Target: DNA mismatch repair protein MutS-like N-terminal domain-containing protein, from bacteria.

Target sequence: MNTREKIDRAADTSQLCLHKEGIFYKLYNQHAMLFTANIKELKINGKFIKAVNQQVYSCGFPSSIIEDIKKRLTAHGGVINESEKLLTAANIHWEKENDYSRWCEQQKQAAVTAGTECDQGRTSIEKRISAFQVMRKTPMEAMNFIIGLQEELHNTNE

Starting nanobody, numbered sequentially along the chain: QVQLVESGGGPVEAGGSLRLSCAASGRTSSIAMMAWFRQAPGKEREFLSVLAWDYGSASIADSVKGRFTMSRDPAKITVYLQMNGLKPEDTAVYYCAADDKYPSYDGDLSKAFRDWGQGTQVTVSS

Co-folded model of the target and the binder:
């Protein structure tokens, strides 16, 4: 099952899909949102995937804990169907329902805040400064570079 | 942030056994996963195993399943890689890794881990 098919299935919130990818199970998009809100708190990874031309969100866990996850899904009313590469759970009672569009905005906002407050934002600014070749720039170019950095810091620290 | 120190590497004859250790220090209360990787000369880093810390359970890569096992000692905040039936192809630098979350895998599993040890050399002679 390719990435397009996985994200298409994630739009059907009536049948949760846990995709076995190597030794991890992964959930995508709406399924990642619902799973992390109701079943187990996991970190969300957001990545623009060119092949499907969209932002794709995912979360995952080691396959070694799948039996605990099944117990949790069953406790939420889930009816488990398991194959070699896919575990599905239908009929889950979602106690915490979120609007996917709003959730995606929250994920984008969290990524901006994390970049500002920790490694992502600091690393980006550090990389841009390190790559800026002051000795090859006019004073105006250097000023515009500094202005751009200041604008970025203002926008990410608000 | 955790500091990781691997030990237990060295020369070993083909068919032999070796146990690697990785001791964690620093902010160890945040560890969710620990893993073993290896990198042979001229090859990409290869995932070997991952342990879910709060469960104590491990998953082993198919390429070494049946020969390698991963375990932990929670009192020492240490994980082990038991390697049996060693082959010359197992010659590599072995790395320990840790992260404070379960990975959101995106193709290169080594990028799912924040903290890395220095590595320990394993050399399997024929």
């Amino acid at each position: 099952m390719n990435t397009r098919e996985k994200i298409d299935r994630a739009a059907d919130t009536s049948q949760l899909c846990l995709h076995k990818e190597g030794i991890f199970y992964k959930l995508y998009n709406q399924h990642a949102m619902l799973f992390t809100a109701n079943i187990k708190e996991l970190k969300i990874n957001g990545k623009f995937i060119k092949a499907v031309n969209q932002q794709v969100y995912s979360c995952g866990f080691p396959s070694s804990i799948i039996e605990d996850i099944k117990k949790r899904l069953t406790a939420h009313g889930g009816v488990i169907n398991e194959s070699e590469k896919l575990l599905t759970a239908a009929n889950i009672h979602w106690e915490k329902e979120n609007d996917y569009s709003r959730w995606c905005e929250q994920q984008k906002q969290a990524a901006v805040t994390a970049g500002t407050e920790c490694d992502q934002g600091r690393t980006s600014i550090e990389k841009r400064i390190s790559a800026f070749q002051v000795m090859r720039k006019t004073p105006m170019e250097a000023m515009n570079f500094i202005i751009g950095l200041q604008e970025e810091l203002h926008n990410t620290n608000e | 942030q955790v500091q990781l120190v691997e030990s237990g590497g060295g020369p070993v004859e083909a068919g032999g056994s070796l146990r690697l250790s990785c001791a964690a220090s620093g902010r160890t209360s945040s560890i969710a996963m620990m893993a073993w990787f290896r990198q042979a000369p001229g090859k990409e880093r290869e995932f070997l195993s991952v342990l879910a810390w709060d469960y104590g359970s491990a998953s082993i890569a198919d390429s070494v399943k049946g020969r390698f096992t991963m375990s932990r000692d929670p009192a020492k905040i240490t994980v082990y890689l038991q390697m049996n039936g060693l082959k010359p192809e197992d010659t590599a630098v072995y790395y320990c890794a840790a992260d404070d979350k379960y990975p959101s895998y995106d193709g290169d599993l080594s990028k799912a881990f924040r903290d890395w040890g220095q590595g320990t050399q394993v050399t399997v002679s024929s």

All structures and binding changes were computed predictions, not measurements.

## Round 1: position 102

Arginine in place of Tyr102, in the binder's CDR3, was predicted to diminish binding sharply. The tyrosine had rested against target Lys40, Leu42, Phe61, Pro62 and Ile65, a largely nonpolar patch that probably suited a ring better than a charge. The variant could not be placed reliably, and the starting design remained the baseline.

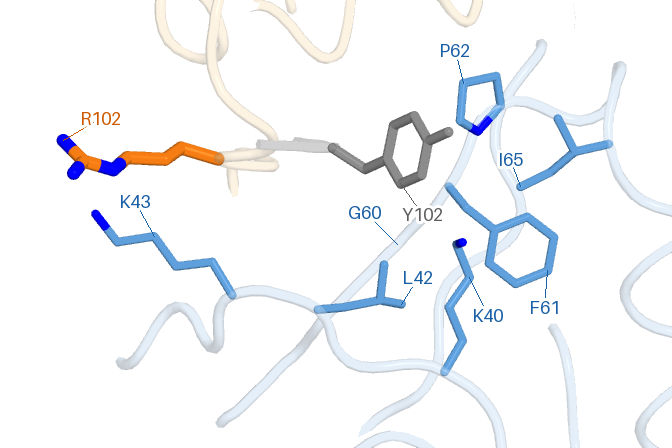
Arginine (orange) in place of Tyr102 (gray), overlaid on the earlier pose, with target residues including Leu42, Phe61 and Pro62 in blue. These views use one predicted model apiece and draw its polar contacts as dashes; the description keeps to bonds found in a majority of the models.

## Round 2: positions 32, 103 and 114

Serine in place of Ala32 in CDR1 was combined with threonine in place of Pro103 and lysine in place of Arg114 in CDR3. The variant outperformed the baseline in silico and replaced it.

Pro103 had lain against target Phe24, whereas threonine met target Lys43 and hydrogen-bonded to Asn45. The pose shifted: binder Met33 reached target Pro62, binder Tyr102 formed a backbone-to-backbone hydrogen bond with target Lys43, and binder Ser104 traded target Asn45 for Phe24, although binder Tyr105 stopped packing against target Lys26. Positions 32 and 114 made no lasting contact, so threonine was a plausible contributor, but its effect was not isolated.

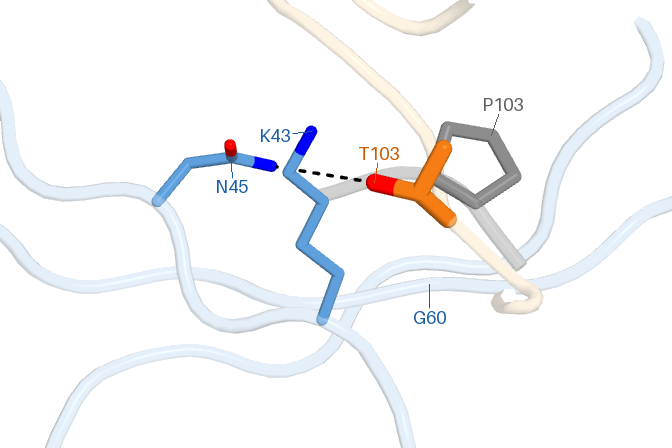
Threonine in place of Pro103, with the earlier binder overlaid on the new pose, near target Lys43, Asn45 and Gly60.

## Round 3: position 101

With leucine in place of Lys101 in CDR3, predicted binding was essentially unchanged, and the baseline was kept. Lysine had formed a salt bridge with target Glu41 and leaned on Lys43. Leucine packed against both, so nonpolar contact may have offset the lost charge pair.

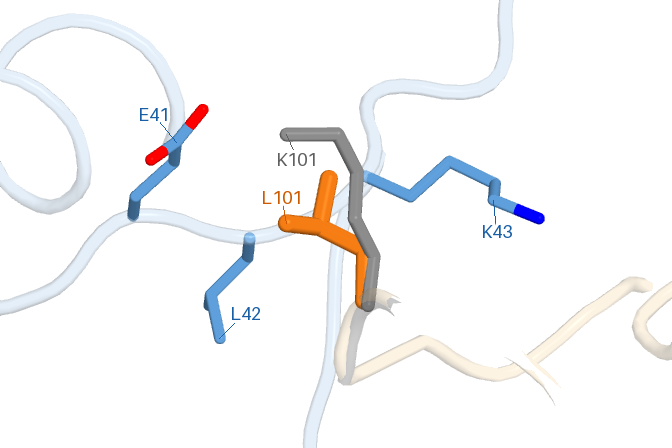
Leucine in place of Lys101, beside target Glu41, Leu42 and Lys43.

## Round 4: position 27

Tyrosine in place of Arg27 in CDR1 was predicted to be harmless, but offered no gain and was not adopted. Arginine had touched target Glu152 while lying near the like-charged Arg128, and tyrosine made no persistent contact. Losing a contact and a possible repulsion together may have had little net effect.

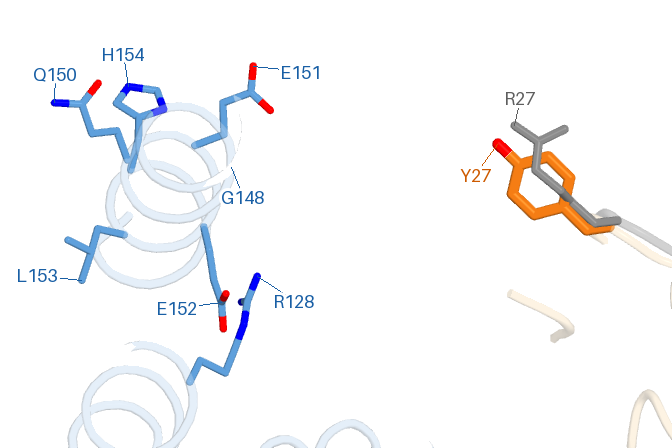
Tyrosine in place of Arg27, with target Arg128, Glu151 and Glu152.

## Round 5: positions 33, 55 and 112

This round introduced glutamate in place of Met33 (CDR1), lysine in place of Tyr55 (CDR2) and glycine in place of Ala112 (CDR3). The combination was computed to be unfavorable and was dropped.

Glutamate only grazed target Pro62, where methionine had packed. Lysine replaced the tyrosine's hydrogen bond to target Asp68 with a salt bridge but lost Ile65. Glycine gained a backbone hydrogen bond to target Lys43, while binder Thr103 lost its bond to target Asn45. Reduced nonpolar packing may have outweighed the polar gains, though no single mutation could be blamed.

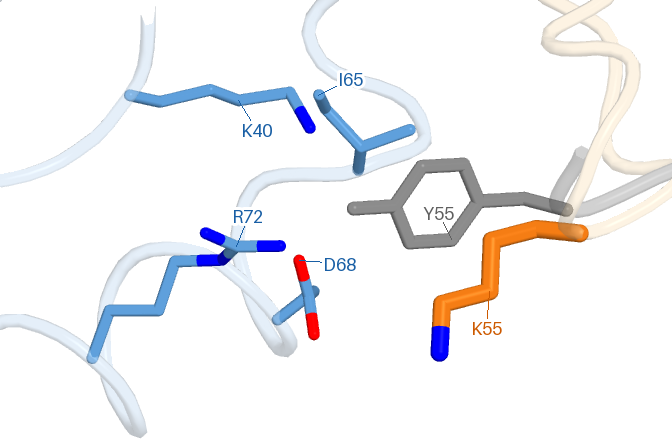
Lysine in place of Tyr55, with target Lys40, Ile65, Asp68 and Arg72.

## Round 6: position 57

Proline in place of Ser57 in CDR2 was predicted to be very harmful, and serine was retained. The serine had hydrogen-bonded to target Ser64, and proline still did so through its backbone, while binder Thr103 lost its bond to target Asn45. These modest changes did not explain so large an effect; proline's rigid ring may have strained the loop.

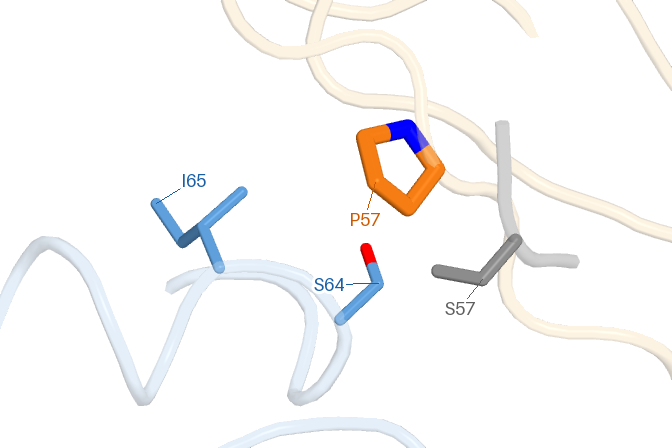
Proline in place of Ser57, next to target Ser64 and Ile65.

## Round 7: position 50

The variant with arginine in place of Val50 in CDR2 underperformed badly in silico and was discarded. Valine had sat against target Pro62, and no dependable pose emerged with arginine. A long, charged side chain probably fitted poorly in this compact, nonpolar spot.

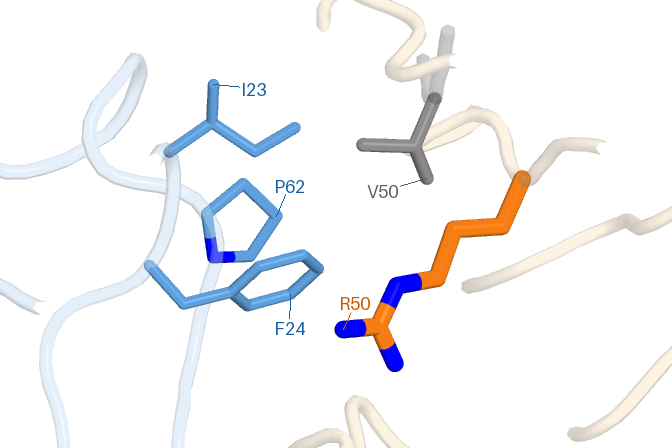
Arginine in place of Val50, with target Ile23, Phe24 and Pro62.

## Round 8: positions 52, 103 and 114

Asparagine in place of Ala52 in CDR2 accompanied two CDR3 reversions, proline in place of Thr103 and arginine in place of Lys114. Predicted binding was greatly reduced, and the baseline stood.

Ala52 had lightly brushed target Ser64 and Ile65, binder Thr103 had engaged target Lys43 and Asn45, and binder Lys114 had no stable partner. The variant's pose was too uncertain to interpret. Crowding at position 52 and loss of the threonine were both possible causes.

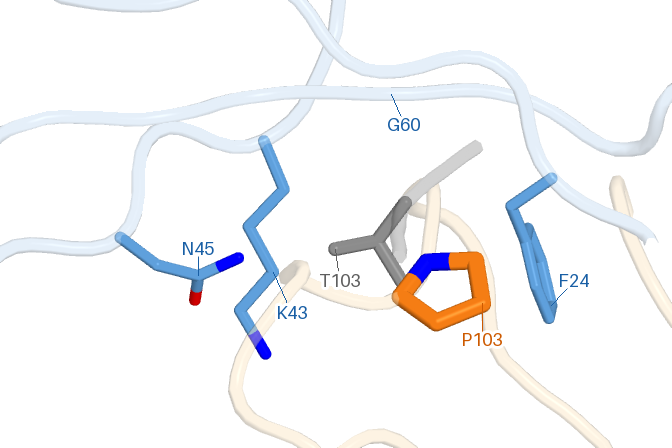
Proline in place of Thr103, overlaid on the earlier pose, with target Phe24, Lys43, Asn45 and Gly60.

## Round 9: position 112

Proline in place of Ala112 in CDR3 was predicted to boost binding and entered the baseline. Both residues only skimmed target Lys43. Elsewhere, binder Asp108 gained a salt bridge with target Lys47, while binder Thr103 lost its bond to target Asn45 and binder Leu109 left target Phe24. Proline may have acted indirectly, by restricting the loop to a suitable shape.

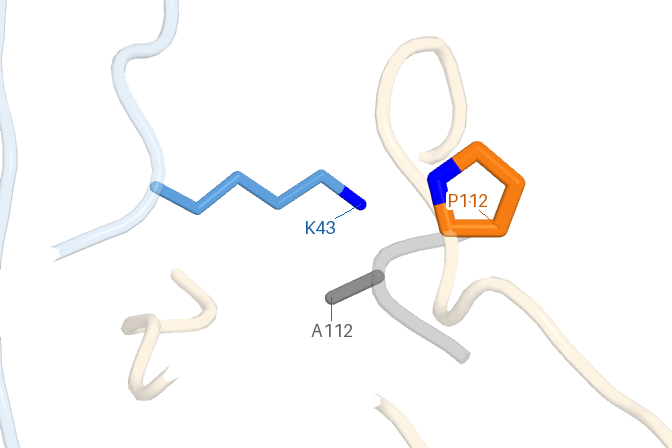
Proline in place of Ala112, near target Lys43.

## Round 10: position 104

Tyrosine in place of Ser104 in CDR3 was computed to be strongly unfavorable and was not kept. Serine had nestled against target Phe24, Lys26 and Gly60. Tyrosine lost Phe24, and the salt bridge from binder Asp108 to target Lys47 disappeared, suggesting that the ring was too bulky to fit without disturbing the loop.

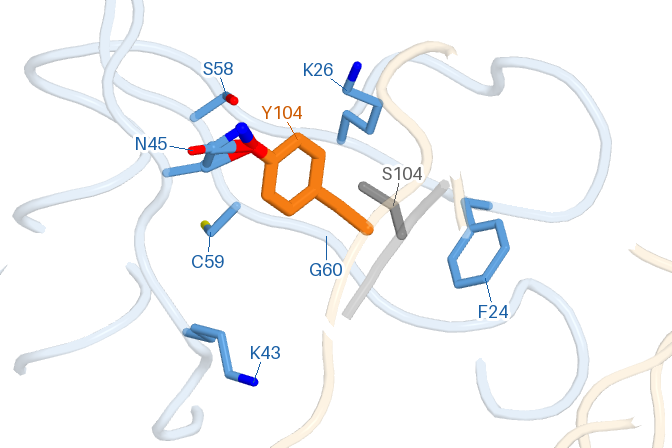
Tyrosine in place of Ser104, with target Phe24, Lys26 and Gly60.

## Round 11: position 102

Arginine in place of Tyr102 was tried again on the updated baseline. It underperformed by a wide margin in silico, and tyrosine stayed.

Tyrosine had packed against target Lys40, Leu42, Pro62 and Ile65 and bonded to the backbone of Lys43; arginine kept only a marginal contact with Lys43. The pose shifted and new hydrogen bonds formed, but binder Phe47 left target Phe24, and binder Asp99 and Lys101 lost their salt bridges to target Lys43 and Glu41. As in round 1, the ring appeared to anchor the interface.

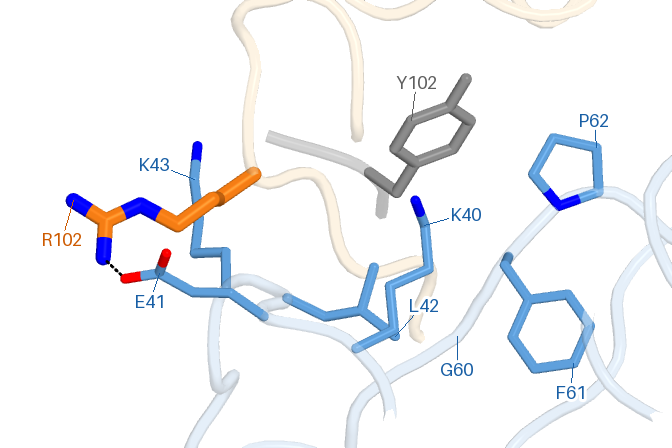
Arginine in place of Tyr102, with target Lys40, Leu42, Lys43 and Pro62.

## Round 12: position 106

With tryptophan in place of Asp106 in CDR3, predicted binding was severely reduced, and the mutation was rejected. Aspartate had formed a salt bridge with target Lys26, which a large neutral ring cannot reproduce. The variant had no trustworthy pose, so lost charge and added bulk could not be told apart as causes.

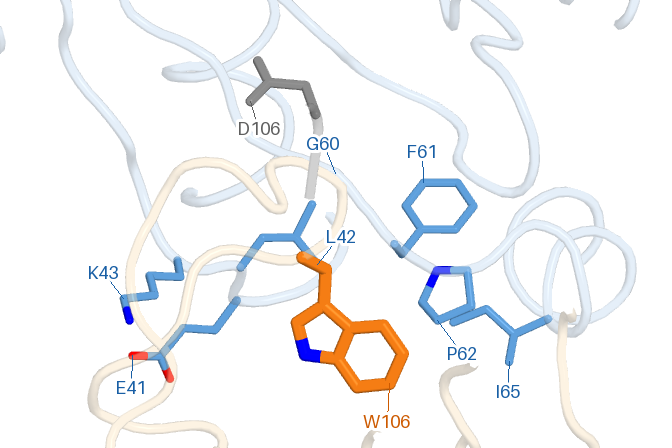
Tryptophan in place of Asp106, overlaid on the earlier pose, with target Leu42, Lys43, Phe61 and Pro62.

## Round 13: position 55

Glycine in place of Tyr55 in CDR2 was predicted to diminish binding greatly and was set aside. Tyrosine had packed against target Ile65 and Asp68 and hydrogen-bonded to the latter, whereas glycine held no contact. Consistent with round 5, this site seemed to favor a side chain offering both a broad surface and a polar tip.

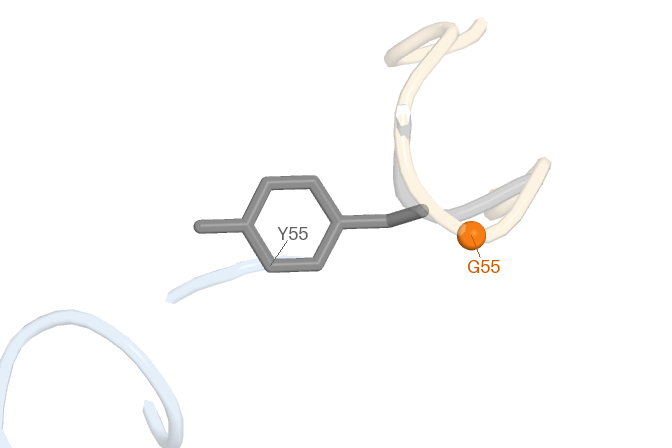
Glycine in place of Tyr55, with the earlier binder overlaid on the new pose and no target residue near enough to draw.

## Round 14: position 52

Glycine in place of Ala52 in CDR2 was predicted to be harmful, so alanine remained. Its light touch on target Ser64 and Ile65 vanished in the variant, as did the hydrogen bond from binder Ser57 to target Ser64. The methyl group may have filled a small gap or steadied the loop.

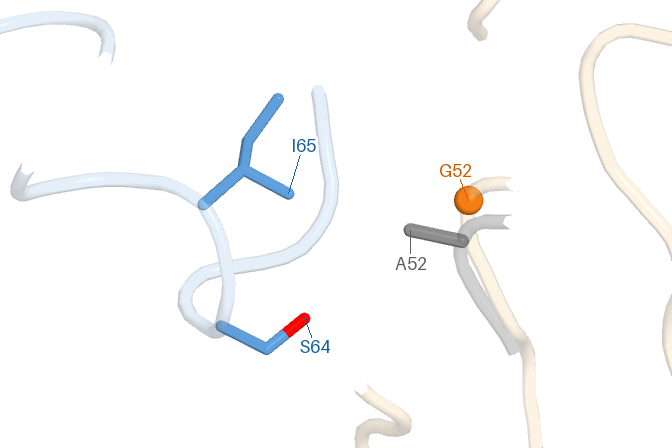
Glycine in place of Ala52, with target Ser64 and Ile65.

## Round 15: position 104

Arginine in place of Ser104 in CDR3 heavily underperformed the baseline in silico and was not carried forward. Serine's fit against target Phe24, Lys26 and Gly60 gave way to an unresolved pose. Together with round 10, this pointed to limited space, perhaps compounded here by repulsion from target Lys26.

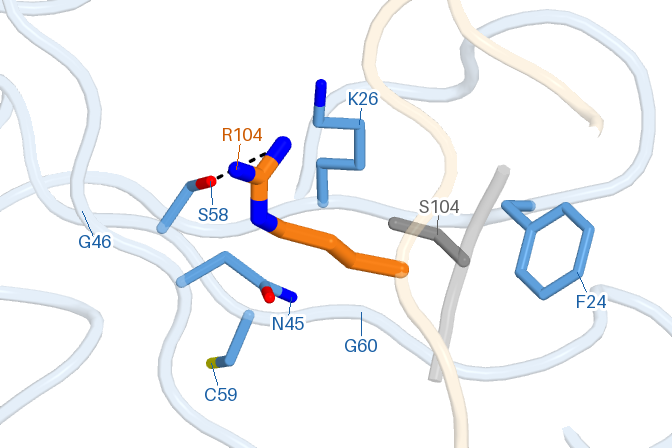
Arginine in place of Ser104, with target Phe24, Lys26, Asn45 and Gly60.

## Round 16: position 50

Leucine in place of Val50 in CDR2 was computed to be unfavorable, leaving the baseline intact. Leucine kept valine's contacts with target Phe24 and Pro62 and added Ile23. However, binder Phe47 lost target Phe24, binder Tyr102 lost target Ile65, and binder Asp108 lost its salt bridge to target Lys47. Even a slightly larger nonpolar residue apparently disturbed the surrounding fit.

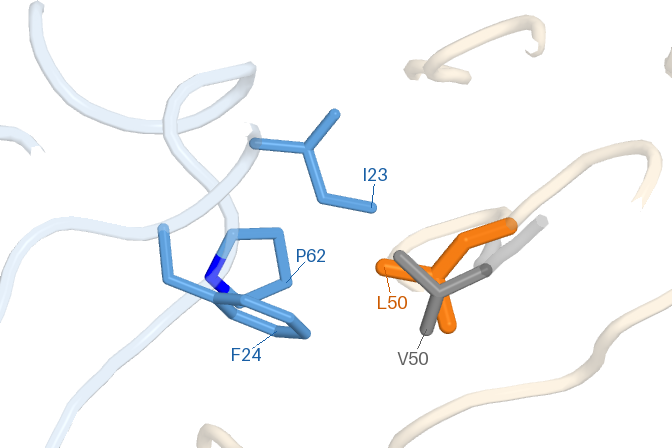
Leucine in place of Val50, beside target Ile23, Phe24 and Pro62.

## Round 17: position 101

Leucine in place of Lys101 was retested, now with Pro112 in the binder. It was predicted to be helpful and joined the baseline.

Leucine again gave up the salt bridge to target Glu41 while packing against Glu41 and Lys43. This time, binder Lys111 gained contact with target Lys43 and a hydrogen bond to the backbone of target Ile44. Binder Leu109 also settled against target Lys47, which lost its salt bridge with binder Asp108. The contrast with round 3 suggested that the benefit depended on Pro112, perhaps through the shape of CDR3.

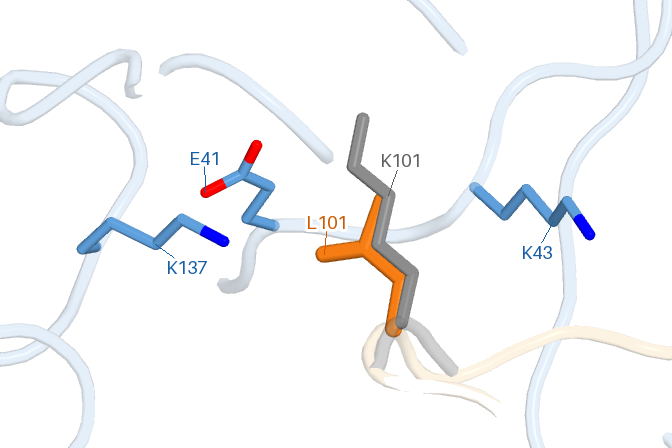
Leucine in place of Lys101, with the earlier binder overlaid on the new pose, near target Glu41, Lys43 and Lys137.

## Round 18: position 27

Tyrosine in place of Arg27 in CDR1 was also retested. Predicted binding was reduced, and arginine was kept. Neither residue held a steady contact with the target, yet the contacts just gained by binder Leu109 and Lys111 disappeared, and the bridge from binder Asp108 to target Lys47 returned. Local contacts did not explain this distant effect.

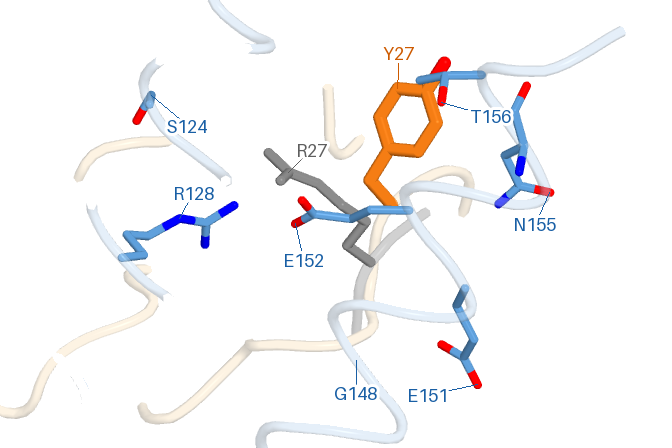
Tyrosine in place of Arg27, with target Arg128, Glu152 and Asn155.

## The final design

The round 17 design was the best overall and far outperformed the starting nanobody in silico. It carried serine in place of Ala32, leucine in place of Lys101, threonine in place of Pro103, proline in place of Ala112 and lysine in place of Arg114.

Final sequence: QVQLVESGGGPVEAGGSLRLSCAASGRTSSISMMAWFRQAPGKEREFLSVLAWDYGSASIADSVKGRFTMSRDPAKITVYLQMNGLKPEDTAVYYCAADDLYTSYDGDLSKPFKDWGQGTQVTVSS

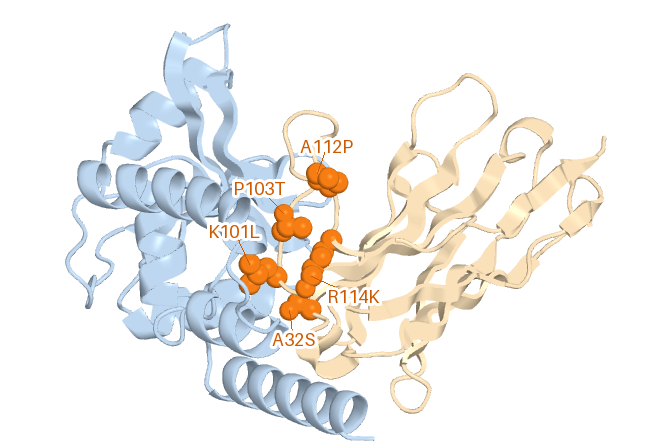
The final complex, with the target in pale blue, the binder in pale orange and side chains that differ from the start as orange spheres.

## What the predictions favored

The predictions favored two tyrosine anchors on the binder: Tyr102 against target Lys40, Pro62 and Ile65, and Tyr55 against target Ile65 and Asp68. Around them, compact binder residues fared best, with Val50 on target Phe24 and Pro62, Ala52 and Ser57 beside target Ser64, and Ser104 among target Phe24, Lys26 and Gly60. Binder Met33 and Phe47 added nonpolar packing.

CDR3 met the target's lysines with both charge and packing. Binder Asp99 and Asp106 paired with target Lys43 and Lys26, while binder Leu101 and Thr103 lay along target Lys43. Proline was favored at position 112, and leucine at 101 only once that proline was present. Thr103 was supported only as part of a combination.

The predictions argued against removing either tyrosine anchor, enlarging positions 50 or 104, replacing Asp106 with a bulky neutral ring, or placing proline at 57 or glycine at 52. Arginine at 50, 102 or 104 was strongly disfavored against this lysine-rich surface, whereas Arg27, outside the final interface, was best left alone.